# Antibody Fv design against the transcriptional regulator MraZ

This site on MraZ, a transcriptional regulator from an Oscillospiraceae bacterium, is rich in carboxylates, with a few basic and nonpolar residues among them. A binder has to replace the water around these charged groups with suitable partners while fitting an uneven surface of loops, strands and helices.

Target sequence: MVATLLYGGYQHNIDKKGRLAIPSKLREQLGESFMICRGIYGKRCLCVYSTENWNNLVSAIGSLPNAKASVVKRFLYDGAFEVSFDSQGRILIPSTLREYANLDVEAHIIGMDTNLEIWNKELWDEENARYSPESVAEIVETLDF

Starting Fv: VH: EVQLQESGPSLVKPSQTLSLTCSVTGDSITSDDWSWIRKFPGNKLEYMGYIYIDDDAAYHPSLKSRISITRDTSKNQYYLQLNSVTTEDTATYYCASFLGRVWGAGTTVTVSS VL: DIVLTQSPATLSVTPGDSVSLSCRASQSVGLRLHWYQQKSHESPRLLIKYMSIRESGIPSRFSGSGSGTDFTLSINSVETEDFGMYFCQQRNLDSTTFGGGTKLEIK

This is the structural model for those sequences.
Amino acid sequence: MVATLLYGGYQHNIDKKGRLAIPSKLREQLGESFMICRGIYGKRCLCVYSTENWNNLVSAIGSLPNAKASVVKRFLYDGAFEVSFDSQGRILIPSTLREYANLDVEAHIIGMDTNLEIWNKELWDEENARYSPESVAEIVETLDF
Amino acid sequence: EVQLQESGPSLVKPSQTLSLTCSVTGDSITSDDWSWIRKFPGNKLEYMGYIYIDDDAAYHPSLKSRISITRDTSKNQYYLQLNSVTTEDTATYYCASFLGRVWGAGTTVTVSS
Amino acid sequence: DIVLTQSPATLSVTPGDSVSLSCRASQSVGLRLHWYQQKSHESPRLLIKYMSIRESGIPSRFSGSGSGTDFTLSINSVETEDFGMYFCQQRNLDSTTFGGGTKLEIK
């Protein structure tokens, strides 16, 4: 049995109504209803979590001291929406989230194991330009596998 | 290489409909979103609207009642139709990709009686 | 409507000078602020996208900075081919507007 992780990079356009088609491979892992929110790692992207992975994230935040947990929860929950696919496999991205991530037309969608990220395509390319194959190899060299 | 070229009349009478064509070469019209922009005498630019890859269009609110942007994928062209023109519509009209990477050369349209 | 106000309207400089052109938005546009150059008898040319990203082929003497409502296009050591009109633009799915422009001219 192969574990069903979110992976792959895709480029799709957001339509005039703010809808973004999610690749069918990723849709299978998200289920019928799932969560979209602001990215929590200091980058202006969006994150999408299945209900199960959302619950795991919320549980992990609960292990923080109460003051720190509250800071993370306020940031996460104030921008969190429950969404679902339309008949064509598209999600409607709320306008406040599009503003946060500077999304207009071109989007990059990437699976990240337990969630997927949605980036402005140009900002994605700039972020990736910071890391060479050599710099990635240096990080990997610290691993034992 | 993607290229855009505007075509249409250079003179239109008031109250008539201005119709322009943008011909796209080097890319399929269905692979991007495409816009119309105009430059007035006095160097002011106005974004008129665009057409999405799924044939829906979005328009500047001030033009919404009299503008139409459509396309014909078999000809790889998209179109501007502006109804009920006045002398205030005299401008150089450009077609461009939505993100502004590619522009046509522009076509000057004068509205006068 | 989001209004973009560019200043100054005209900027007269000598080649070799460094200049800054201002664009102020009436409300926040995030990073979705772009800069165009238009020389006489030419179509507009995209210079800077998403506030600070140079379009391919644009010389490094052009740079963009700012945040939210206040944006700057900087030209380090102006060259003779740089004279012309400069426009800022904001765009999103609902609204796209241009600033009124700044004319960069030789002193």

All structures and binding effects described here come from computation, and none is measured. Numbering is sequential along each chain and follows no antibody scheme. Binder residues are marked VH or VL, and unmarked residues belong to MraZ.

## Round 1: VH Asp54→Asn

VH Asp54 sits in CDR-H2 and has no lasting contact with MraZ. With Asn there, computed binding goes down. The complex is not placed reliably, and the contacts offer no explanation. The starting design remains the running best.

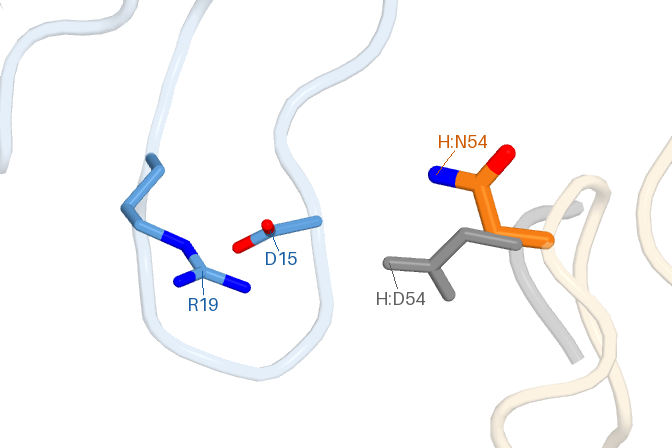
VH Asp54→Asn near Asp15 and Arg19, with the old side chain gray, the new one orange and MraZ residues blue. The close-ups each come from a single predicted structure, whose polar contacts are dashed; some don't hold up in repeat predictions, and the text doesn't count them.

## Round 2: VL Gly30→Lys

VL Gly30, in CDR-L1, only grazes Asn102. The Lys variant is a far poorer predicted binder and is dropped. Its binding mode is uncertain, but a side chain here may crowd the target or disturb a backbone shape that needs glycine.

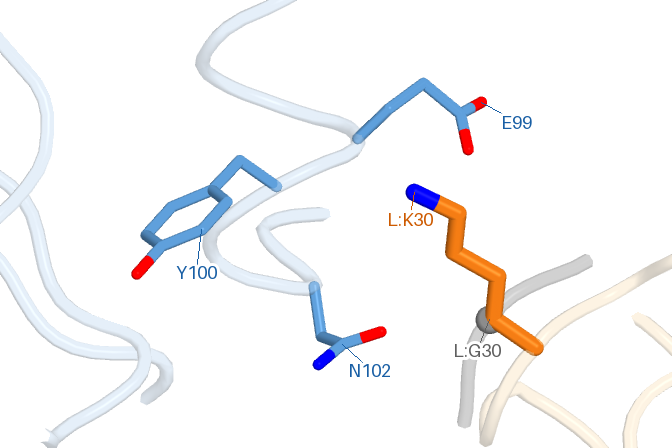
VL Gly30→Lys with Glu99, Tyr100 and Asn102.

## Round 3: VL Arg32→Gln

VL Arg32, also in CDR-L1, forms a salt bridge with Glu99 and lies against Asn102 and Asp104. Predicted affinity falls sharply with Gln, so Arg stays. No dependable structure emerges, though the loss of a positive charge between two carboxylates is a likely cause.

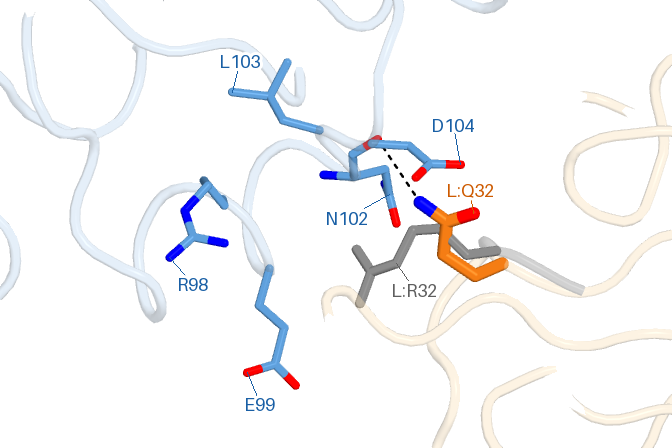
VL Arg32→Gln with the MraZ stretch from Arg98 to Asp104.

## Round 4: VH Phe98→Pro and VL Gly30→Ile

VH Phe98 in CDR-H3 rests on Val105, while VL Gly30 skims Asn102. The pair of substitutions is predicted to be strongly deleterious and is discarded. The docking is uncertain. Pro removes an aromatic ring and Ile adds bulk where there was none, so either could be responsible.

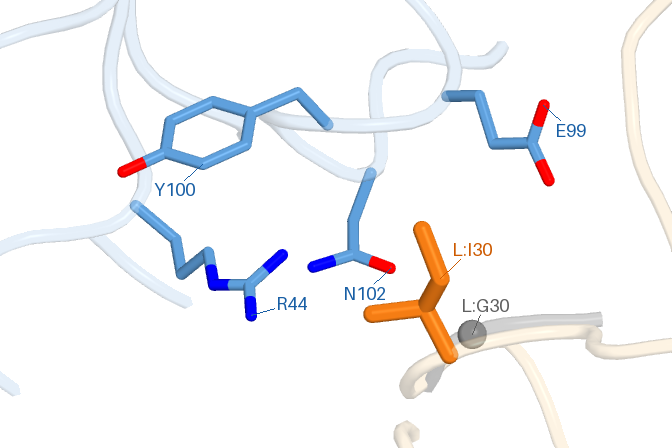
VL Gly30→Ile with Arg44, Glu99, Tyr100 and Asn102.

## Round 5: VL Asn92→Ile

VL Asn92 in CDR-L3 makes marginal contact with Glu99 and Asp104. Predicted affinity decreases with Ile, and Asn is retained. The new contacts cannot be assigned with confidence, but a hydrocarbon side chain is plausibly a poor neighbor for two carboxylates.

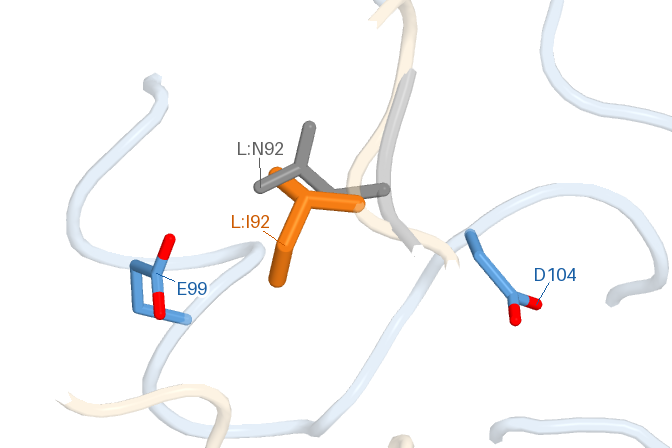
VL Asn92→Ile with Glu99 and Asp104.

## Round 6: VH Tyr52→Glu

VH Tyr52 in CDR-H2 lies against Asp15 and Lys16. With Glu, computed binding goes up, and this design becomes the running best. Glu keeps both contacts and adds a hydrogen bond to the Lys16 backbone. That bond probably anchors the target loop well enough to offset the nearby negative charge of Asp15.

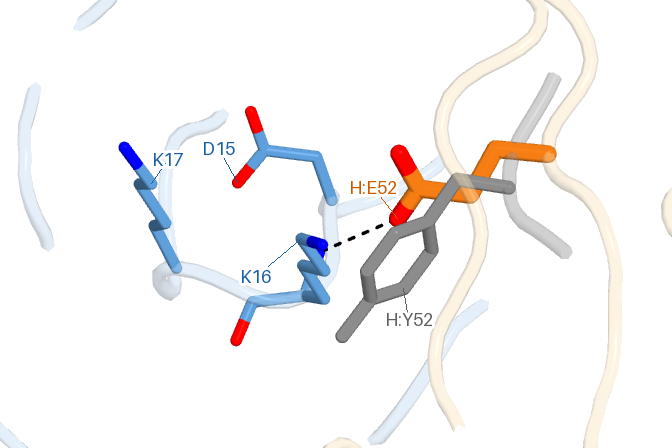
VH Tyr52→Glu with Asp15, Lys16 and Lys17.

## Round 7: VL Leu31→Asn and VL Leu93→Gln

VL Leu31 in CDR-L1 touches Asn102 and Leu123 and makes a backbone hydrogen bond to Asn102. VL Leu93 in CDR-L3 nestles among Ile14, Asp15, Arg98, Asp104 and Val105. Predicted affinity decreases steeply for the double variant, and both leucines stay. No reliable complex is obtained. The amides may be poor replacements for nonpolar packing, although their effects cannot be separated.

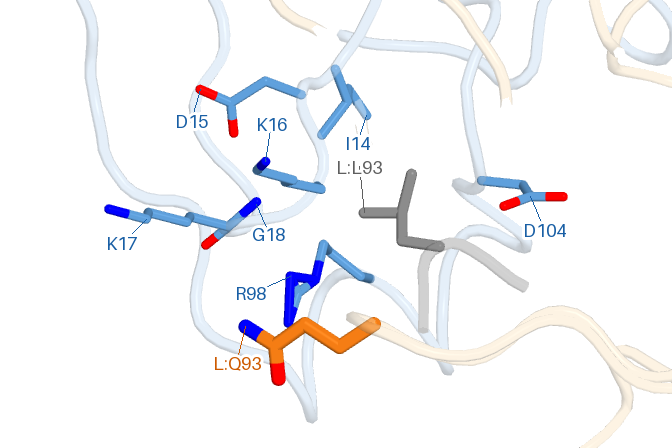
VL Leu93→Gln with the Ile14 to Gly18 loop, Arg98 and Asp104.

## Round 8: VH Arg101→Pro and VL Leu93→Ala

VH Arg101 in CDR-H3 forms salt bridges with Glu106 and Glu122, and VL Leu93 fills the space between the Ile14 and Asp104 loops. This variant is a poorer predicted binder and is set aside.

VH Pro101 makes no persistent contact, and VL Ala93 touches only Lys16. That lysine also loses its packing with VH Asp56 and its hydrogen bond to the VH Ala57 backbone. Lost charge pairing, lost packing or both could account for the decline.

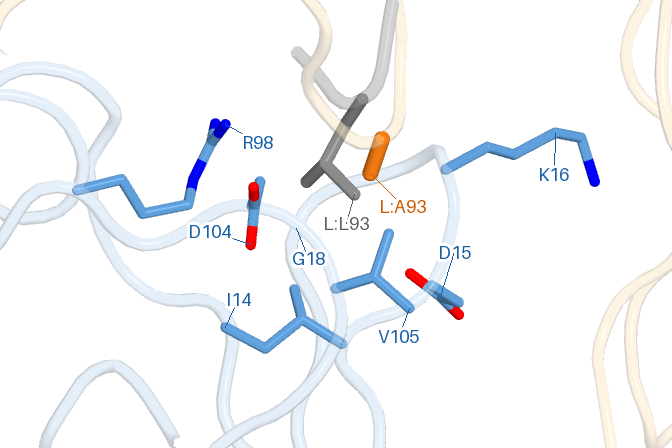
VL Leu93→Ala with Ile14, Asp15, Lys16, Arg98, Asp104 and Val105.

## Round 9: VH Ala57→Pro and VH Leu99→Ser

VH Ala57 in CDR-H2 hydrogen bonds to Lys16 through its backbone, and VH Leu99 in CDR-H3 leans on Glu106. Predicted affinity rises, and both substitutions enter the running best.

VH Pro57 preserves the backbone bond, while VH Ser99 has no regular contact. VH Asp56 stops packing against Lys16, and VH Asp32 comes close to Glu106. These contacts do not explain the gain. Pro may stiffen CDR-H2, or Ser may leave Glu106 better hydrated, but neither is tested alone.

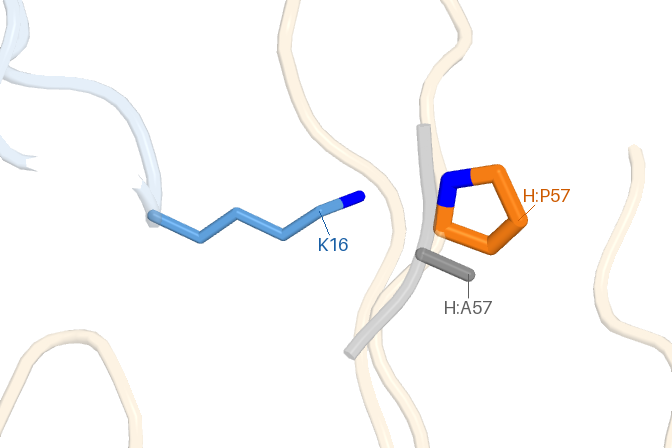
VH Ala57→Pro with Lys16.

## Round 10: VH Tyr50→Trp

VH Tyr50 in CDR-H2 just brushes Lys16. The substitution is predicted to be neutral and is not carried forward. Trp touches Lys16 just as lightly, so the larger ring appears to add little. Elsewhere, VH Asp54 approaches the like-charged Asp15, and VL Leu93 loses contact with Ile14.

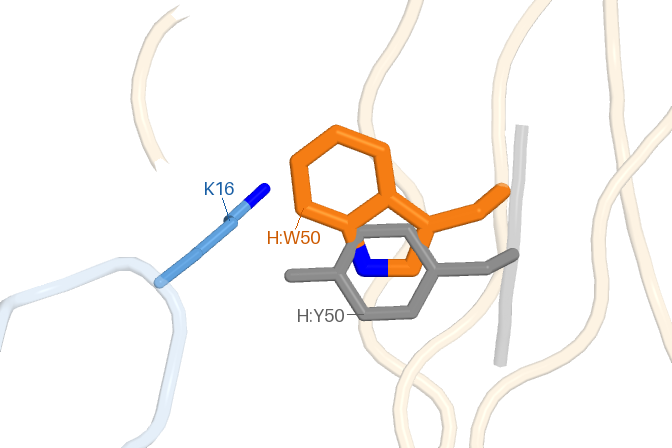
VH Tyr50→Trp with Lys16.

## Round 11: VL Gly30→Tyr

VL Gly30 starts with only its faint contact to Asn102. Computed binding goes down a long way with Tyr, and Gly is kept. The pose is again unresolved. Since Lys and Tyr differ chemically yet fare alike, limited room or a need for glycine's flexibility is a likelier reason than charge.

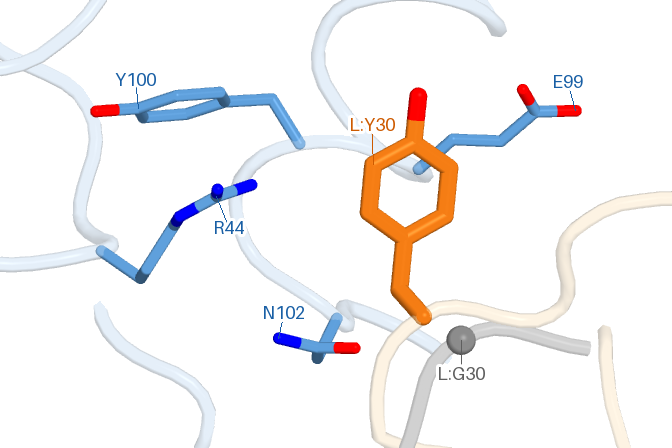
VL Gly30→Tyr with Arg44, Glu99, Tyr100 and Asn102.

## Round 12: VH Asp32→Tyr

VH Asp32 in CDR-H1 sits near Glu106, another negative charge. Predicted affinity is essentially unchanged with Tyr, so the running best stands. Tyr removes the like-charge pairing but finds no stable partner, which suggests that this repulsion costs little.

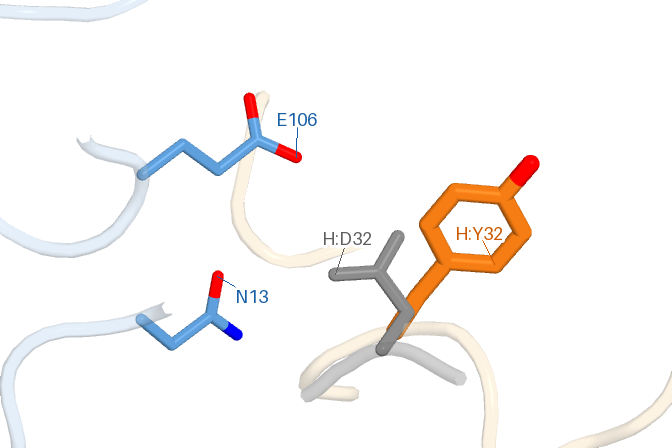
VH Asp32→Tyr with Asn13 and Glu106.

## Round 13: VH Glu52→Thr

VH Glu52 contacts Asp15 and Lys16 and hydrogen bonds to the Lys16 backbone. Thr is predicted to be deleterious, and Glu stays.

Thr touches Asn13 instead, and the interface shifts. Lys16 loses its salt bridge with VH Asp56 and its bond to VH Pro57, while Glu106 loses VH Arg101 and meets the like-charged VH Asp33. VH Tyr50 gains contact with Val105. Of Tyr, Glu and Thr, only Glu bonds to the Lys16 backbone, which probably underlies its advantage.

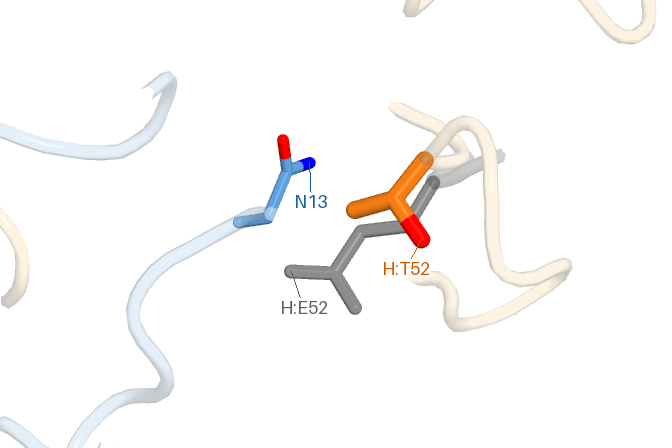
VH Glu52→Thr with Asn13, showing the old binder laid onto the new pose.

## Round 14: VH Phe98→Tyr

VH Phe98 presses its ring against Val105. Adding a hydroxyl makes a much better predicted binder, which takes over as the running best.

Tyr keeps the Val105 contact, packs against Asp104 and hydrogen bonds to it. Asp104 also gains a salt bridge with VL Arg91 and a hydrogen bond to the VL Leu93 backbone, while losing its contacts with VL Arg32 and VL Tyr50. VH Asp54 moves near Asp15. The gain probably reflects a better set of polar partners around Asp104, with the ring's packing preserved.

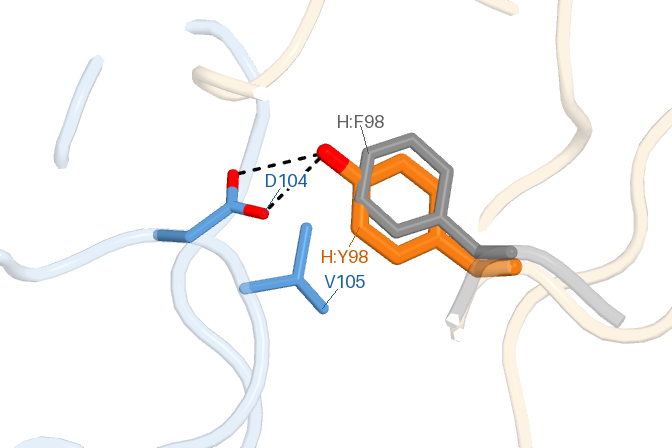
VH Phe98→Tyr with Asp104 and Val105.

## The final design

The best design overall carries VH Tyr52→Glu, Ala57→Pro, Phe98→Tyr and Leu99→Ser, with VL unchanged. Its predicted affinity is far above that of the start, and its interface is modelled with confidence.

Final Fv: VH: EVQLQESGPSLVKPSQTLSLTCSVTGDSITSDDWSWIRKFPGNKLEYMGYIEIDDDPAYHPSLKSRISITRDTSKNQYYLQLNSVTTEDTATYYCASYSGRVWGAGTTVTVSS VL: DIVLTQSPATLSVTPGDSVSLSCRASQSVGLRLHWYQQKSHESPRLLIKYMSIRESGIPSRFSGSGSGTDFTLSINSVETEDFGMYFCQQRNLDSTTFGGGTKLEIK

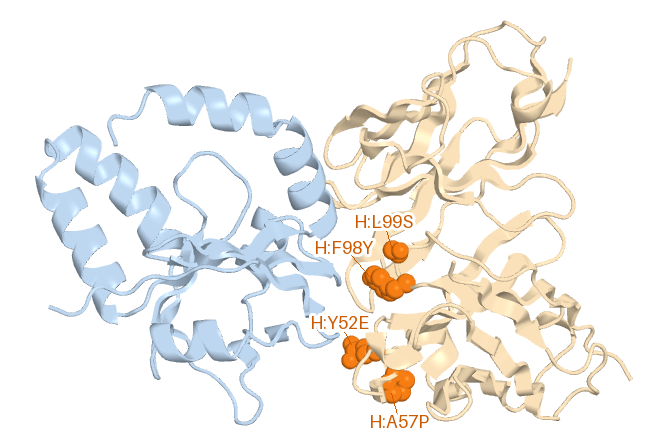
The final complex, with MraZ pale blue, the Fv pale orange and side chains that differ from the start as orange spheres.

## What the predictions favor at this site

The predictions favor positive partners for MraZ's carboxylates: VL Arg32 for Glu99, VL Arg91 for Asp104, VH Arg101 for Glu106 and Glu122, and framework VL Lys49 for Glu122. Only VL Arg32 is tested alone. At VH 98 they favor an aromatic ring with a hydroxyl, which serves both Val105 and Asp104.

Lys16 is best met by VH Glu52 bonding to its backbone, supported by the VH Asp56 salt bridge and the backbone of VH Pro57. Leucines at VL 31 and VL 93 supply nonpolar packing, though the evidence for each comes from paired substitutions.

The changes to avoid are a bulky side chain at VL Gly30, loss of charge at VL Arg32, Ile at VL 92, Thr at VH 52 and, for unclear reasons, Asn at VH 54. A larger ring at VH 50 or removal of the charge at VH 32 brings no predicted benefit.